Engineer: The target is the archaeal 50S ribosomal protein L14e: MIDAGRVCTKKTGRDTGERCVIINVLDDTFVEIVTKGRKQARKVNISHLVPLDQTVDPKSEEQIKAALSTA

The starting antibody Fv, with heavy chain (HC) and light chain (LC) each numbered sequentially, is: VH: EVQLVESGGGLVQPGGSLRLSCVASGLISDKFGSSWVRQAPGKGLEWVSAIYVLEDDNYYSDSVKGRFTISRDSSMNTLYLQMDSLRVEDTAVYFCARTASLDVDSDDDDHSAFAYWGQGTLVTVSS VL: QSVVTQPPSVSAAPGQKVTISCSGGSFNSDSYIVSWYQQLPGTAPKLLIYDNNKRPSGIPDRFSGSKSGTSATLDITGLQTGDEADYYCGTHDSSTYKTVFGGGTKLTVL

Analyst: All structures and outcomes here are computed, not measured in experiments.

Engineer: What do HC F32→H, G33→L and V53→E do?

Analyst: F32 rests against target E32 and A41, while the backbones of G33 and V53 hydrogen-bond to target Q40 and K39. Predicted binding is greatly reduced. No reliable pose emerges, so the cause is uncertain, though leucine may crowd the glycine's site.

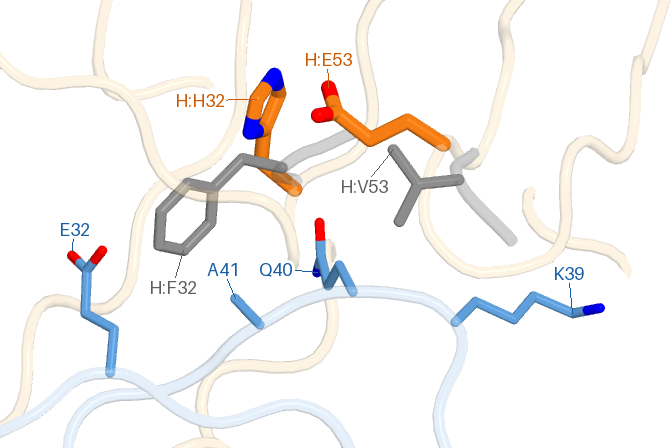
HC F32→H and V53→E are overlaid on the earlier pose near target E32, K39 and A41, with old side chains gray, new ones orange and target residues blue. Here and below, any dashes link polar atoms that lie close in one sampled model; only those that persist from model to model count as bonds in the text.

Engineer: And HC K31→F, F32→H and D103→T?

Analyst: In CDR-H1, K31 touches target I23 and forms a salt bridge with E61; F32 lies on target E32 and A41. D103 grazes target K43. Predicted binding is improved, making this the template, the design that further replacements build on. F31 packs against target I23, V34, E61 and I64, and H32 hydrogen-bonds to target E32. Covering that largely hydrophobic patch plausibly outweighs the lost salt bridge, though no replacement is isolated.

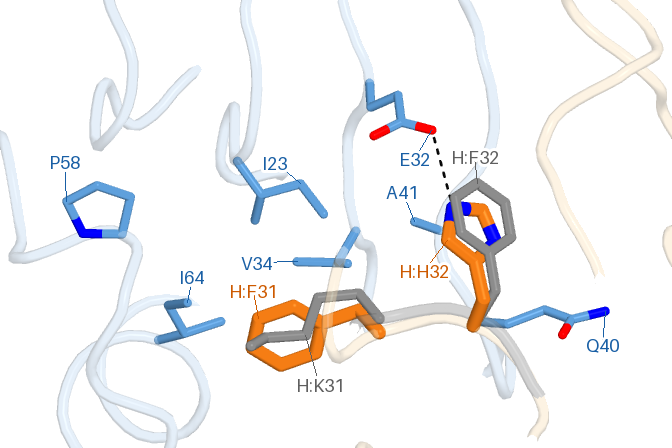
HC K31→F and F32→H are shown with target I23, E32, V34 and I64.

Engineer: What about HC S29→P, F31→H, D105→L and S112→L?

Analyst: F31 covers that patch, and D105 in CDR-H3 bonds with target K10, K43, N45 and H48. The serines make only glancing contact. Predicted binding is sharply reduced, with no dependable pose. A polar ring at 31 and a nonpolar side chain at 105 may both be mismatched.

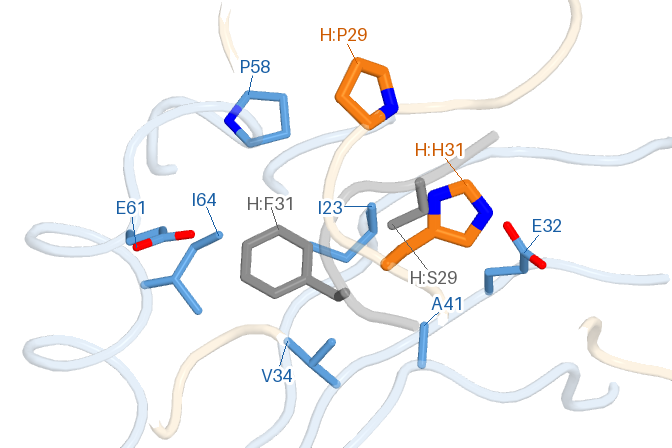
HC F31→H and S29→P are shown near target I23, E32, V34 and I64.

Engineer: How do HC L54→G, S106→N and D108→F fare?

Analyst: L54 in CDR-H2 leans on target V34 and K39; the backbones of S106 and D108 bond to target R38. The variant's predicted binding is heavily reduced. N106 keeps its bond, but G54 and F108 only brush the target. Lost packing and a lost hydrogen bond may both contribute.

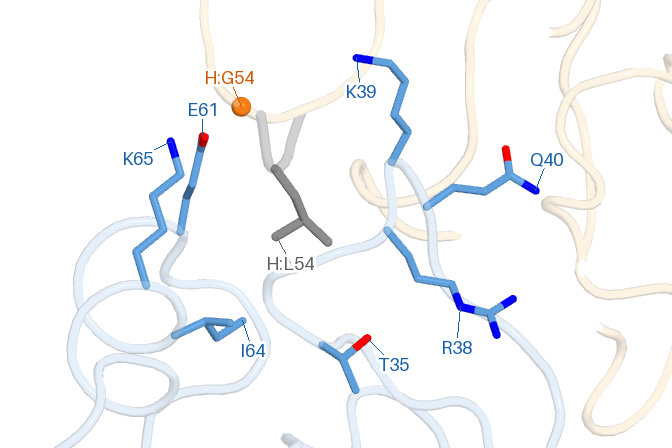
HC L54→G is shown with target K39, E61 and K65.

Engineer: Suppose we make HC S29→P, Y59→P and T99→L.

Analyst: S29 skims target I23 and E32, Y59 hydrogen-bonds to target K39, and T99 to Q40. Predicted binding is reduced. Both bonds disappear, as does the salt bridge from HC D57 to target K39, suggesting that this target loop needs polar partners.

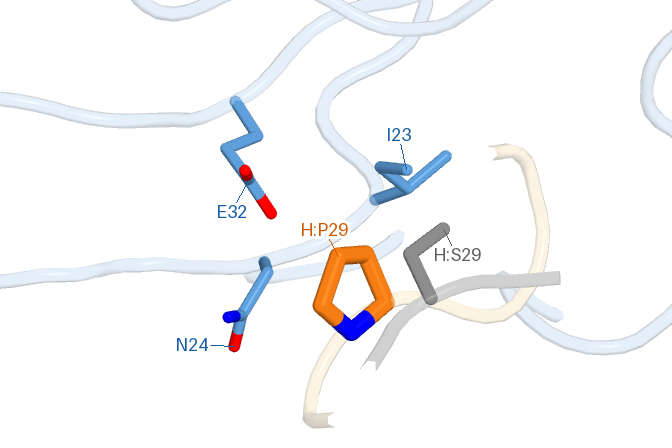
HC S29→P is shown near target I23, N24 and E32.

Engineer: What happens with HC F31→E, V104→I, D105→N and D110→H?

Analyst: F31 and D105 hold the contacts described, V104 sits against target F30, K43 and V44, and D110 grazes target Q40. Here predicted binding is greatly reduced, and the pose is unresolved. Glutamate probably suits neither the hydrophobic patch nor nearby target E61, while N105 lacks the charge to pair with target K10.

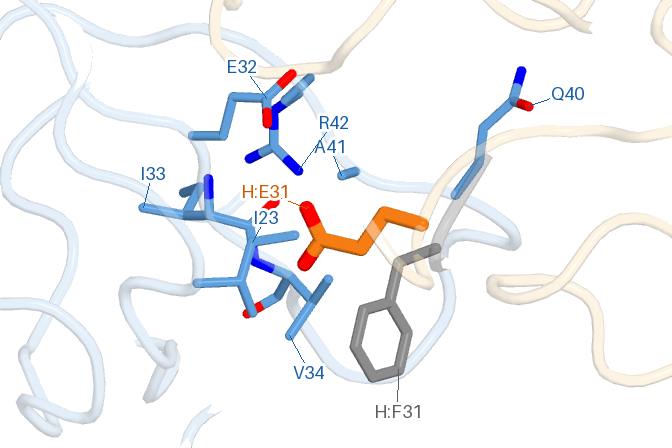
HC F31→E is overlaid on the earlier pose near target I23, E32 and V34.

Engineer: And HC D30→N, N58→T and D108→S, with LC P56→L?

Analyst: Only D108 has a steady contact, from its backbone to target R38. Predicted binding is improved, and all four enter the template. S108 retains that bond, and N30 hydrogen-bonds to target E61; the other two remain out of contact. Removing a negative charge near E61 may help. HC D105 also gains a salt bridge with target R42.

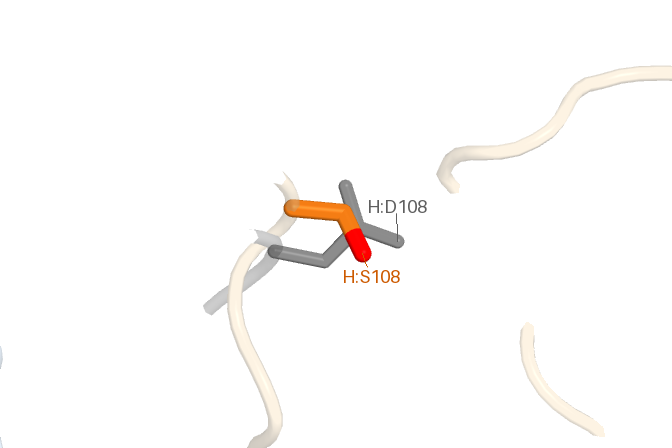
HC D108→S is shown, with no target residue close enough to draw.

Engineer: What of HC G33→R, D56→T and S101→G, with LC Y97→N?

Analyst: G33's backbone bonds to target Q40, and D56 grazes target K65. S101 hydrogen-bonds to target E32 and A41, while LC Y97 lies against target K39. This leaves predicted binding reduced. R33 keeps the backbone bond and adds packing, but G101 and LC N97 scarcely reach their partners. Losing the hydroxyl and the ring is a likely cost.

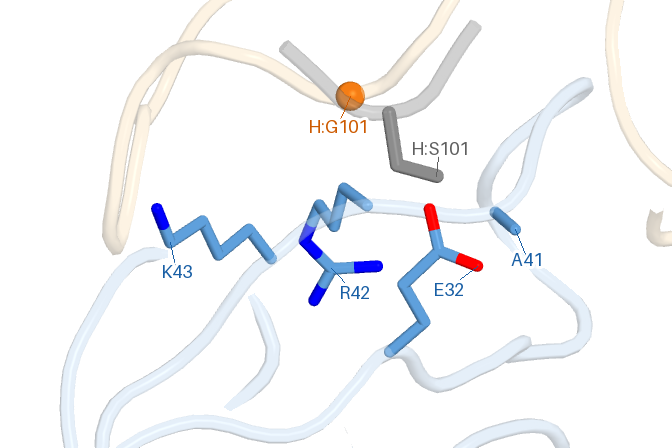
HC S101→G is shown with target E32, A41, R42 and K43.

Engineer: How about HC I28→S, D105→Y and D107→Y?

Analyst: I28 touches target N24, D105 forms salt bridges with target K10, R38 and R42, and D107 bonds to target R14's backbone. Predicted binding is reduced. S28 bonds to target E32 and Y107 packs against target G13 and R14, but Y105 loses every salt bridge. This basic site seems to favor a carboxylate.

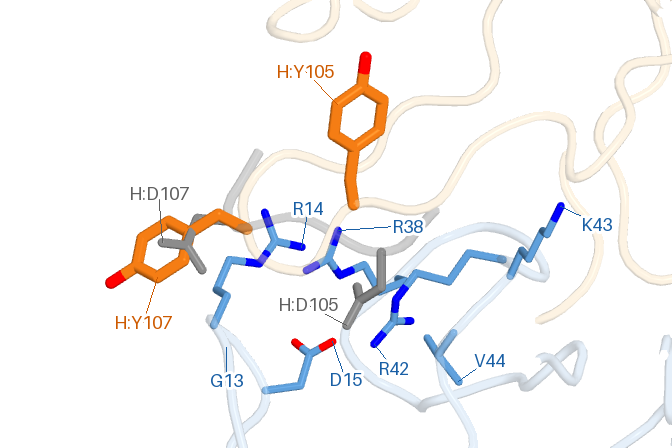
HC D105→Y and D107→Y are shown near target G13, R14, R38 and R42.

Engineer: What do HC F31→I, L54→W, D56→L and T103→L give?

Analyst: F31 reaches target I23, V34, E61 and I64; the others make only light contacts here. The result is reduced predicted binding. W54 spreads over target E61, I64, K65 and L68, but I31 no longer reaches E61 or I64. Extra bulk at 54 apparently fails to offset the other changes.

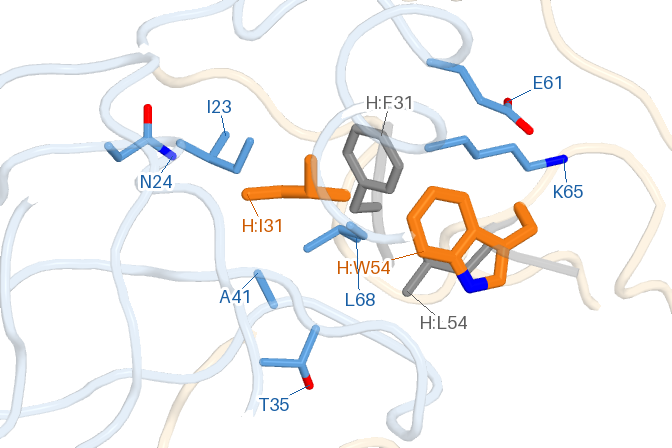
HC F31→I and L54→W are shown with target I23, E61, K65 and L68.

Engineer: Consider HC I28→T, N30→D, D57→E and S112→G.

Analyst: I28 contacts target N24, N30 bonds to target E61, D57 pairs with target K39, and S112 grazes target Q40. Predicted binding is reduced. E57 preserves the salt bridge, but D30 loses its contact and HC Y59 loses its bond to target K39. Restoring an acid near target E61 is a plausible penalty.

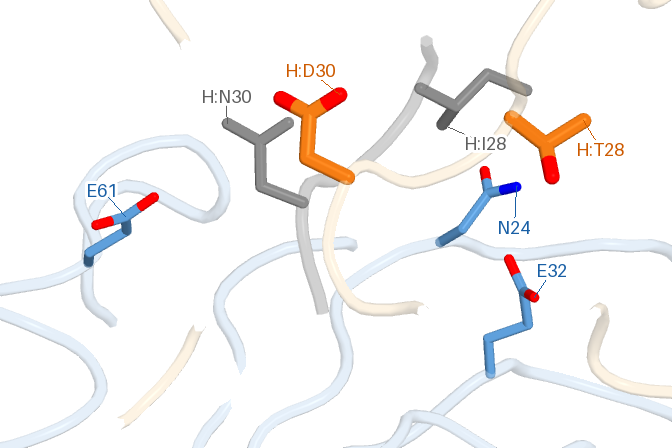
HC I28→T and N30→D are shown near target N24, E32 and E61.

Engineer: And HC H32→N, D57→E and T103→G?

Analyst: H32 bonds to target E32 and rests on A41, D57 pairs with target K39, and T103 skims target R42 and K43. Against the template, predicted binding is reduced. E57 still pairs, but N32 makes only faint contact, and HC Y59's bond is again lost. Asparagine may be too small to replace the ring.

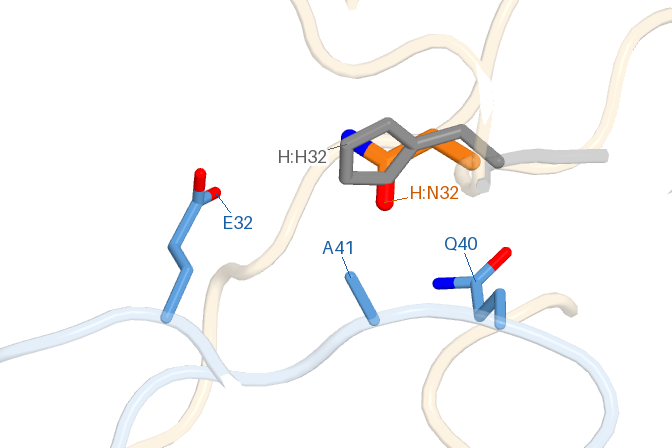
HC H32→N is shown with target E32, Q40 and A41.

Engineer: What about HC I28→T and D57→E, with LC S94→G and T99→N?

Analyst: I28 and D57 contact target N24 and K39 respectively; neither LC residue has a steady contact. Predicted binding is essentially unchanged, so the template stays. T28 loosens its contact, while E57 keeps the salt bridge. Both appear tolerated, which points toward their companion replacements in the earlier losses.

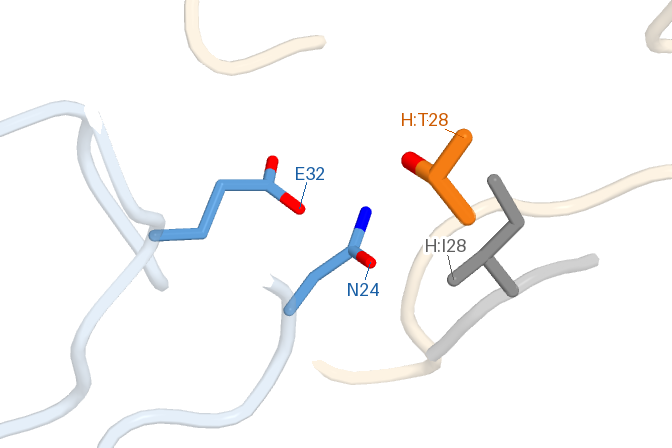
HC I28→T is shown near target N24 and E32.

Engineer: How do HC F31→W, S101→W, S106→R and D110→Y compare?

Analyst: F31 fills its patch, S101 bonds to target E32 and A41, and S106 and D110 both engage target R38. Predicted binding is reduced. W31 keeps F31's contacts and W101 still bonds to target E32, but R106 and Y110 both lose R38. HC V104 also stops packing against target F30 and K43, suggesting that the added bulk displaces CDR-H3.

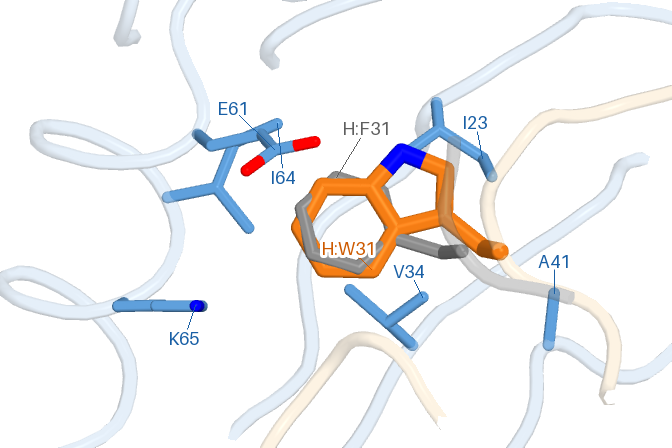
HC F31→W is shown with target I23, V34, E61 and I64.

Engineer: And HC I28→T, Y52→F and H111→D?

Analyst: I28 touches target N24, Y52 lies against target K39 and Q40, and H111 against Q40. Predicted binding is improved, and all three are kept. T28 makes little contact, F52 preserves the packing, and D111's backbone bonds to target Q40. HC D105 loses target R42 but gains contacts with N45 and H48. Another acid may suit this basic surface, though the credit cannot be assigned.

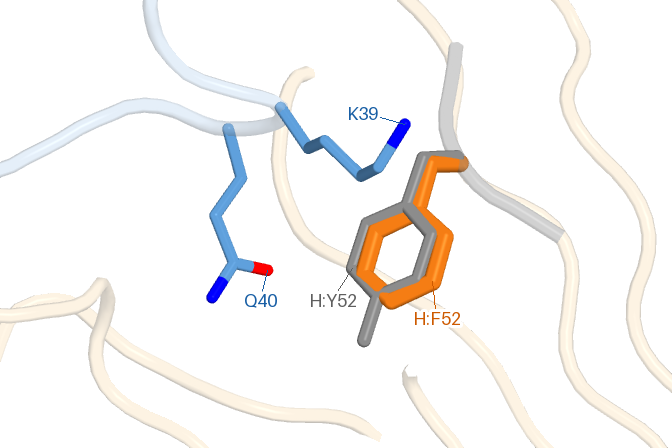
HC Y52→F is shown with target K39 and Q40.

Engineer: Which design is best overall?

Analyst: That last variant, whose predicted binding is greatly improved over the start, with a moderately confident modelled interface. It carries HC I28→T, D30→N, K31→F, F32→H, Y52→F, N58→T, D103→T, D108→S and H111→D, plus LC P56→L.

Its sequence is: VH: EVQLVESGGGLVQPGGSLRLSCVASGLTSNFHGSSWVRQAPGKGLEWVSAIFVLEDDTYYSDSVKGRFTISRDSSMNTLYLQMDSLRVEDTAVYFCARTASLTVDSDSDDDSAFAYWGQGTLVTVSS VL: QSVVTQPPSVSAAPGQKVTISCSGGSFNSDSYIVSWYQQLPGTAPKLLIYDNNKRLSGIPDRFSGSKSGTSATLDITGLQTGDEADYYCGTHDSSTYKTVFGGGTKLTVL

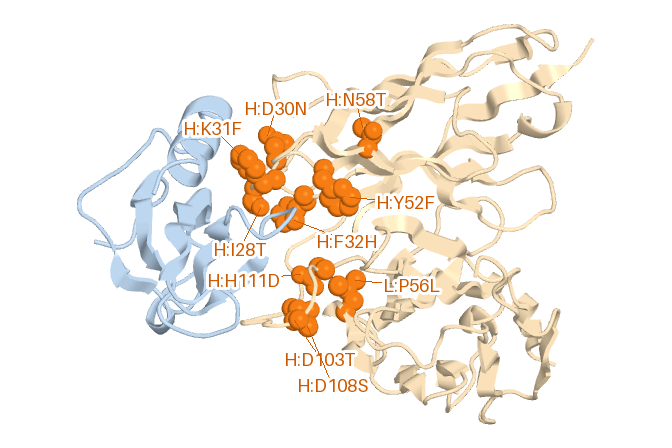
The final complex shows the target in pale blue, the binder in pale orange and side chains differing from the start as orange spheres.

Engineer: What does this target want from a binder?

Analyst: The predictions favor phenylalanine at HC 31 over target I23, V34 and I64, histidine at HC 32 facing target E32, and neutral asparagine at HC 30 near target E61. Around target K39 and Q40, they favor aromatics at HC 52 and LC 97, an acid at HC 57, and hydroxyls at HC 59 and 99. In CDR-H3, they favor serine at 101, aspartate at 105, and aspartates at 109 and 110 pairing with target R14 and R38.

They disfavor polar or acidic replacements for HC F31, an acid at HC 30, glycine at HC 54 or 101, and any tested substitute for HC D105. Because replacements came in groups, each preference remains an inference.